# Fitting a minibinder to LIM domain only protein 3

The site on LIM domain only protein 3 posed a mixed chemical problem. An exposed strand offered backbone hydrogen bonds, nonpolar side chains lay along it, and arginines projected from both the strand and a nearby helix. A binder had to cover the greasy surface while accommodating charged groups that are costly to remove from water.

Target sequence: MCMFVSGIQMLSVQPDTKPKGCAGCNRKIKDRYLLKALDKYWHEDCLKCACCDCRLGEVGSTLYTKANLILCRRDYLRLFGVTGNCAACSKLIPAFEMVMRAKDNVYHLDCFACQLCNQRFCVGDKFFLKNNMILCQTDYEEGLMKEGYAPQVR

Starting minibinder, 66 residues: MKIRYEVHRPEEDEDNLYIVRFYIEYKGQYYSMPFYFESENEDVSEEVAELKQVAIEQFEEFLKRQ

Predicted complex (target, then binder):
Amino acid sequence: MCMFVSGIQMLSVQPDTKPKGCAGCNRKIKDRYLLKALDKYWHEDCLKCACCDCRLGEVGSTLYTKANLILCRRDYLRLFGVTGNCAACSKLIPAFEMVMRAKDNVYHLDCFACQLCNQRFCVGDKFFLKNNMILCQTDYEEGLMKEGYAPQVR
Amino acid sequence: MKIRYEVHRPEEDEDNLYIVRFYIEYKGQYYSMPFYFESENEDVSEEVAELKQVAIEQFEEFLKRQ
Repeated sequence: MCMFVSGIQMLSVQPDTKPKGCAGCNRKIKDRYLLKALDKYWHEDCLKCACCDCRLGEVGSTLYTKANLILCRRDYLRLFGVTGNCAACSKLIPAFEMVMRAKDNVYHLDCFACQLCNQRFCVGDKFFLKNNMILCQTDYEEGLMKEGYAPQVR
Repeated sequence: MKIRYEVHRPEEDEDNLYIVRFYIEYKGQYYSMPFYFESENEDVSEEVAELKQVAIEQFEEFLKRQ
């Protein structure tokens, strides 16, 4: 069960019931409609994303919570979402970043470099994947010679 | 430049947030970039087409910085 996702329900206020208190502003909700989320009641304008201030009852039927923040899906994914681990630096790549890809690996743009000599690849440079490492042509060919293989790529 | 995409639709109980990921092959190198947008529609082909142009522009800007 994902503890970071919660549903949002819009309810009409019954005229003959005691007004509910808003969890956001601590005032009684006198509007015709209110939102129920996180086992609490909210004005439509009080249940907002902590980052972009969008009204969460308008963008969908779910909200996200993490680190004491109430968030829309977009900001939750931006702050806490991931594409995966960079195959070069092993750190997580945030979900919104453009990445380089090779075979089944993803890389930060700044981490796409030869893993032996650390030379960055310019656009269009050839690269080689050997033993799950990204190599420049020189280091790839040198590695083949040390293993007893003749260079074959040109 | 070759470009393709994948659309990831929201699950039933999620908000209306779509993820479109563009895959770009350029001069033997492979890139991907994600875009997020909201839609209540099942047919999002128009939104994807608009985002494709944004993706191309962003990639061309990336190329200018290289």

All structures here were computed rather than measured, so every effect on binding is a prediction. Each variant was made from and compared with the incumbent, the best design up to that point. Substitutions always refer to the binder.

## The paired strand and the helix surface

S32Q, in the binder's third strand, left predicted affinity about the same. Serine had paired its backbone with target V99 and both touched and hydrogen-bonded to target R101. Glutamine preserved these interactions and added packing against V99, but the extra contact brought no clear advantage, and the starting design remained the incumbent.

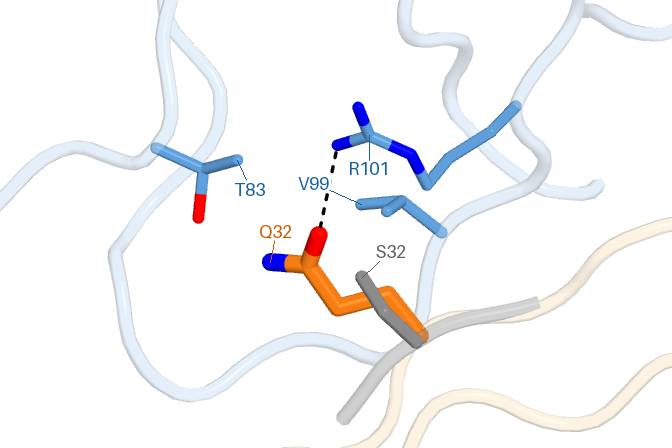
S32Q is shown with the old side chain in gray, the new one in orange, and target T83, V99 and R101 in blue. Each close-up shows one of several predicted models, with close polar atoms joined by dashes; the discussion ignores those that don't recur across predictions.

K64R, in the binder's helix, was computed to be neutral and was not kept. Neither lysine nor arginine made lasting contact with the target, so exchanging one positive side chain for another probably mattered little to the interface.

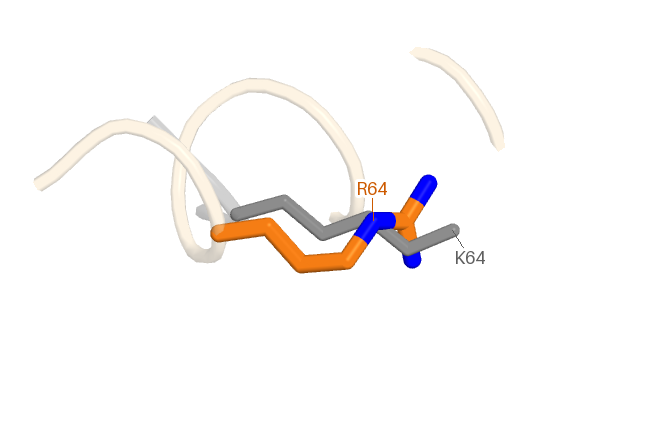
K64R is shown with no target residue near enough to draw.

P34V and Y36P, made together in the third strand, gave a predicted gain. P34 had rested on target F96. Valine formed a backbone hydrogen bond with that residue and lay against target V82, T83 and A95. Proline lacks an amide hydrogen, so replacing it plausibly extended the strand pairing.

At position 36, the new proline gave up hydrogen bonds to target R74 and A95 and contact with L77, settling against A95 and F96. The pair entered the incumbent, although neither substitution could be credited alone.

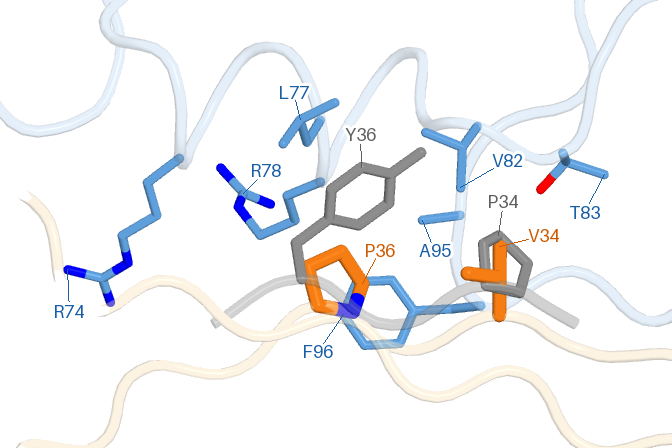
P34V and Y36P are shown with target R74, L77, V82, T83, A95 and F96.

## The helix face and neighboring aromatic residues

The helix substitution Q58R made no appreciable difference to predicted affinity and was set aside. Both side chains can donate hydrogen bonds, and arginine simply took over glutamine's bond to the backbone of target F96.

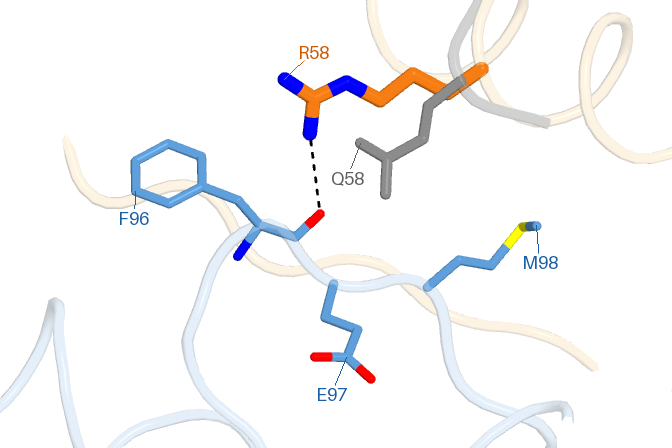
Q58R is shown beside target F96, E97 and M98.

F59Y, one position along the helix, produced a large predicted loss and was rejected. Both rings lay against target M98, although binder Q29 lost a hydrogen bond to the backbone of target G124. These contacts hardly explained the size of the loss; the added hydroxyl may have fitted poorly in a snug, nonpolar space.

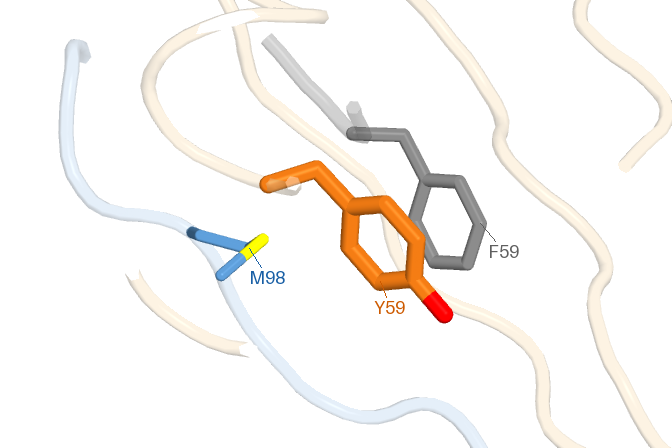
F59Y is shown next to target M98.

With Y26D in the second strand, the design was less likely to bind, by the model. Tyrosine had covered target V123, whereas aspartate found no steady partner. Binder Q29 also lost its bond to target G124, and binder Y31 its contact with target L109. A short, charged group was probably poor cover for valine, and Y26 stayed.

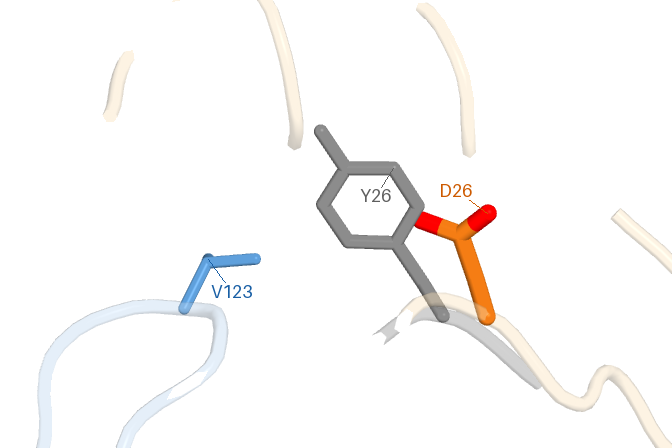
Y26D is shown near target V123.

## The strands around target R101

Y30F, in the third strand, was neutral in the model and was not adopted. Either residue hydrogen-bonded to target R101 through the backbone, an interaction that did not need the tyrosine hydroxyl.

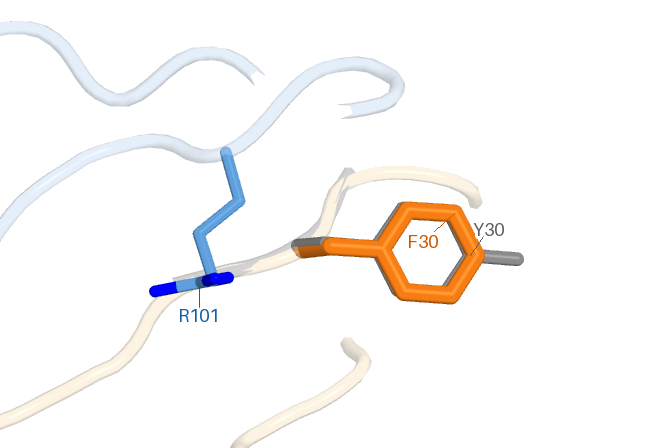
Y30F is shown alongside target R101.

S32Q was tried again, now with V34 and P36 present, and predicted affinity increased. As before, glutamine retained serine's interactions with target V99 and R101 while adding packing on V99. Elsewhere, binder I19 reached target L77, and binder V34 left target A95. Binder R21 no longer sat close to the like charge of target R101, but that relief had also occurred in the earlier attempt. The benefit therefore seemed to depend on the remodeled strand. Q32 joined the incumbent.

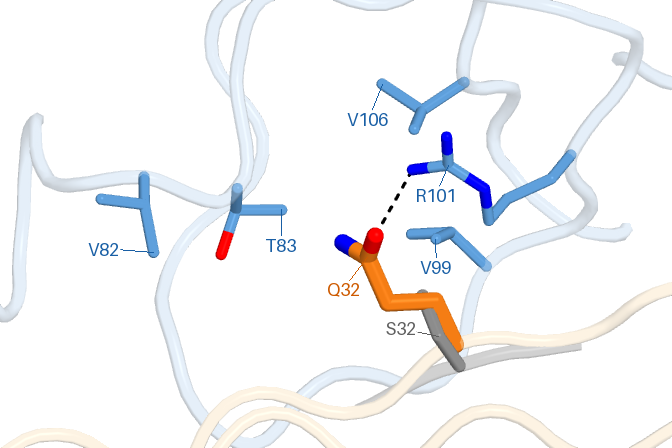
S32Q is shown among target V82, T83, V99, R101 and V106.

Y23W, in the second strand, was computed to be unfavorable. Tyrosine had lain against target R101, but tryptophan only grazed it. The larger ring perhaps could not adopt the same orientation, and tyrosine was retained.

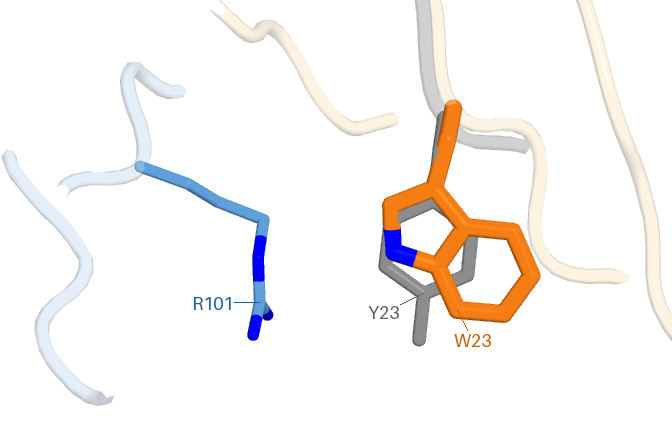
Y23W is shown beside target R101.

## The binder loop and the center of the interface

E12W, in the loop before the second strand, brought a predicted gain and was carried forward. Glutamate had made no persistent contact, whereas tryptophan lay across R74, L77 and R78 of the target helix. Its broad ring probably suited both the leucine and the long arginine side chains. Binder D13 gained a salt bridge to target R74 and binder P36 reached target R78, while binder L17 and I19 released target L77.

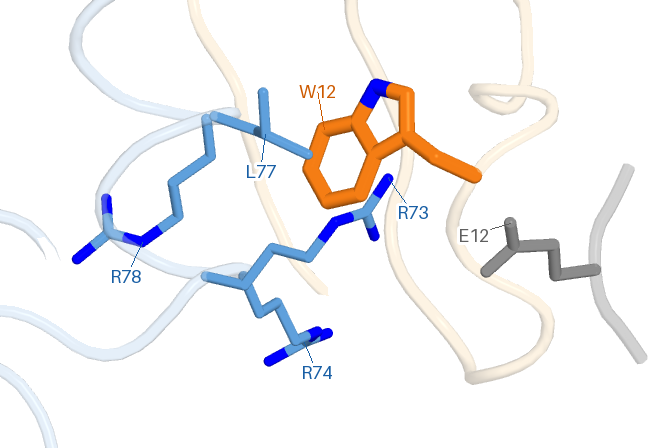
E12W is shown with target R73, R74, L77 and R78, with the old binder laid onto the new pose.

Predicted affinity decreased with Q32F in the third strand. Phenylalanine kept the backbone pairing and touched target T83, V99 and V106, but gave up both packing and hydrogen bonding with R101. Binder R21 also lost its bond to the backbone of target V82. The added nonpolar contact apparently did not repay those losses, so Q32 remained.

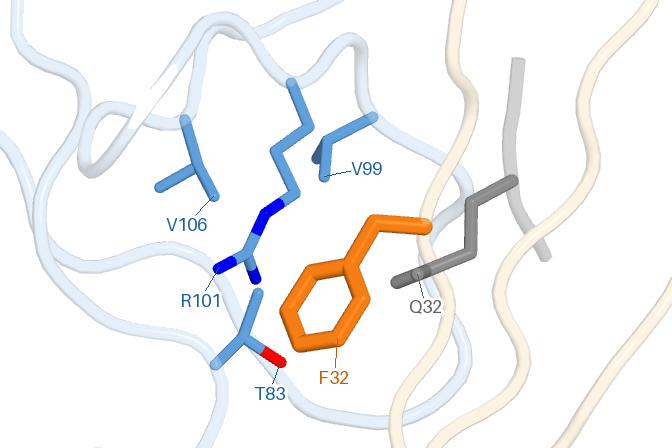
Q32F is shown among target T83, V99, R101 and V106.

The variant combining W12R in the loop with Q32E in the strand was less likely to bind, by the model, and was discarded. Arginine lost the tryptophan's hold on the target helix, and binder D13 lost its salt bridge. Glutamate did form a salt bridge with target R101, but the binder shifted and its Y23 left that arginine. Placing positive charge near an arginine-rich helix may have hurt, although the two substitutions' effects could not be separated.

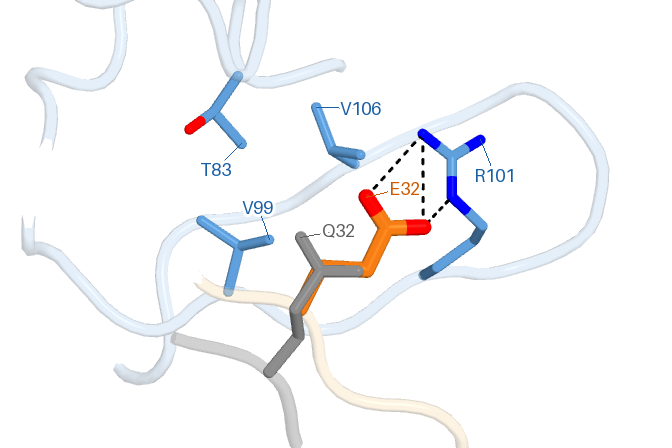
Q32E is shown with target T83, V99, R101 and V106.

F59V, in the helix, sharply decreased predicted affinity and was not kept. Valine still touched target M98, and binder K27 gained contacts with target V123 and G124. However, binder W12 lost target L77, and binder D13 lost target R74. Since both a smaller side chain and a hydroxylated ring fared badly, phenylalanine may have supplied a close fit that positioned the rest of the binder.

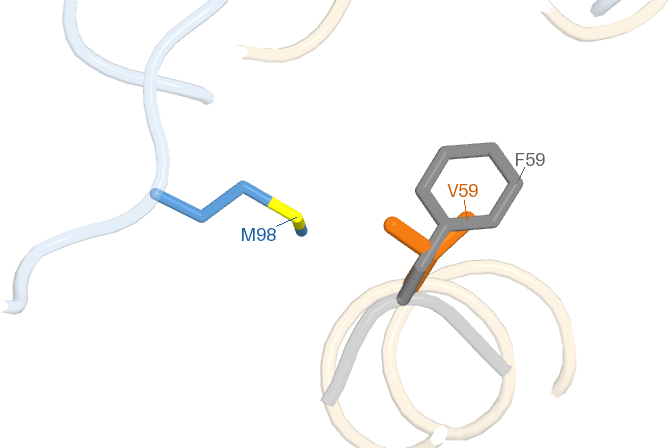
F59V is shown near target M98, with the old binder laid onto the new pose.

## The target helix and the F96 loop

L17D, in the second strand, gave neither a predicted gain nor a loss, leaving the incumbent in place. Leucine's packing against target R78 was exchanged for a salt bridge to target R74. Binder E14 and E38 also came against that arginine, but binder D13 lost its bridge to it, suggesting that one acidic partner had merely replaced another.

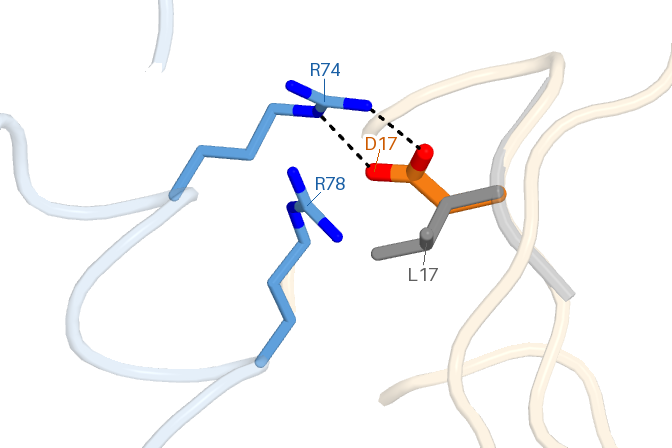
L17D is shown with target R74 and R78.

Together, W12Q in the loop and P36Y in the third strand were computed to be strongly unfavorable. Glutamine made none of tryptophan's contacts, binder D13 lost its salt bridge, and binder I19 left target V82. The restored tyrosine touched target L77, A95 and F96 but lacked proline's contact with R78. A looser grip on the target helix was a plausible cause, though neither substitution was isolated. Both were dropped.

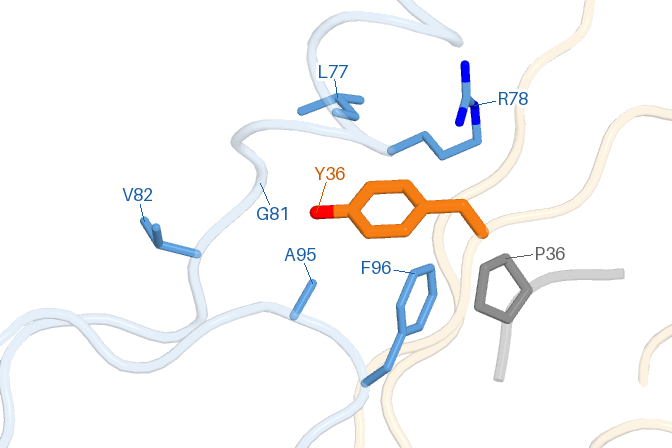
P36Y is shown among target L77, R78, V82, A95 and F96.

Q58R was repeated in the helix, now with W12 and Q32 present, and gave a predicted loss. Both glutamine and arginine again hydrogen-bonded to the backbone of target F96, so the contacts did not explain why a formerly neutral substitution now carried a cost. Q58 was retained.

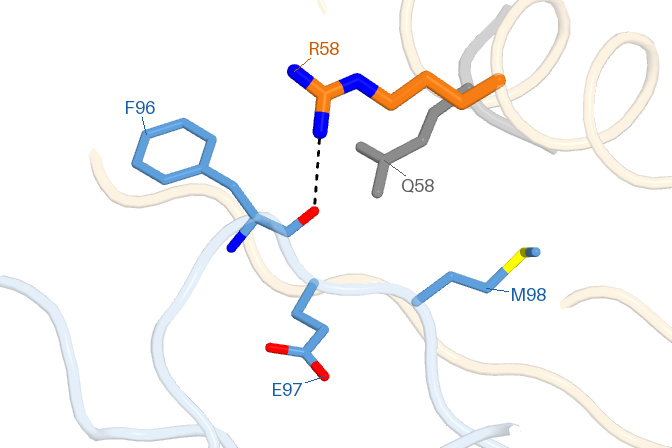
Q58R is shown near target F96, E97 and M98.

## The whole interface

The best design overall carried E12W, S32Q, P34V and Y36P. By the model, it was far more likely to bind than the starting design, and its interface was predicted with confidence.

Final sequence: MKIRYEVHRPEWDEDNLYIVRFYIEYKGQYYQMVFPFESENEDVSEEVAELKQVAIEQFEEFLKRQ

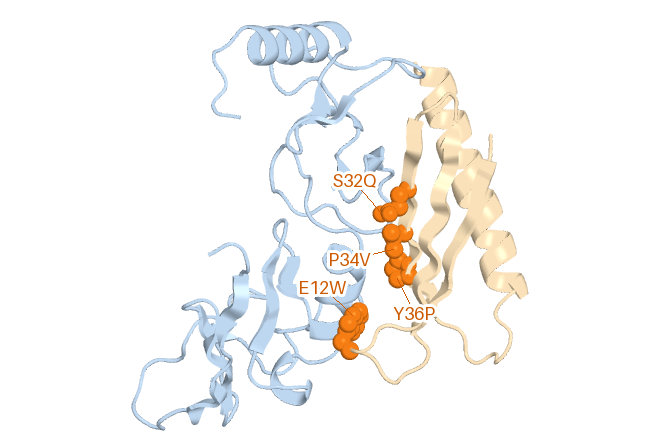
The final complex is shown with the target in pale blue, the binder in pale orange, and side chains that differ from the start as orange spheres.

The predictions favored a binder strand whose backbone paired with target R101, V99 and F96 through positions 30, 32 and 34. Valine at 34 with proline at 36 suited this strand, and in that setting glutamine at 32 usefully combined packing with a hydrogen bond. They also favored tryptophan at 12 against the target helix, with an acidic residue near target R74. Binder Y23 on target R101, binder Y26 on target V123 and, above all, binder F59 on target M98 were worth preserving.

The predictions argued against shrinking or hydroxylating the binder's F59, placing aspartate at 26, enlarging the ring at 23, or putting phenylalanine at 32. In the finished interface, they also disfavored arginine at 58 and both paired substitutions that removed W12.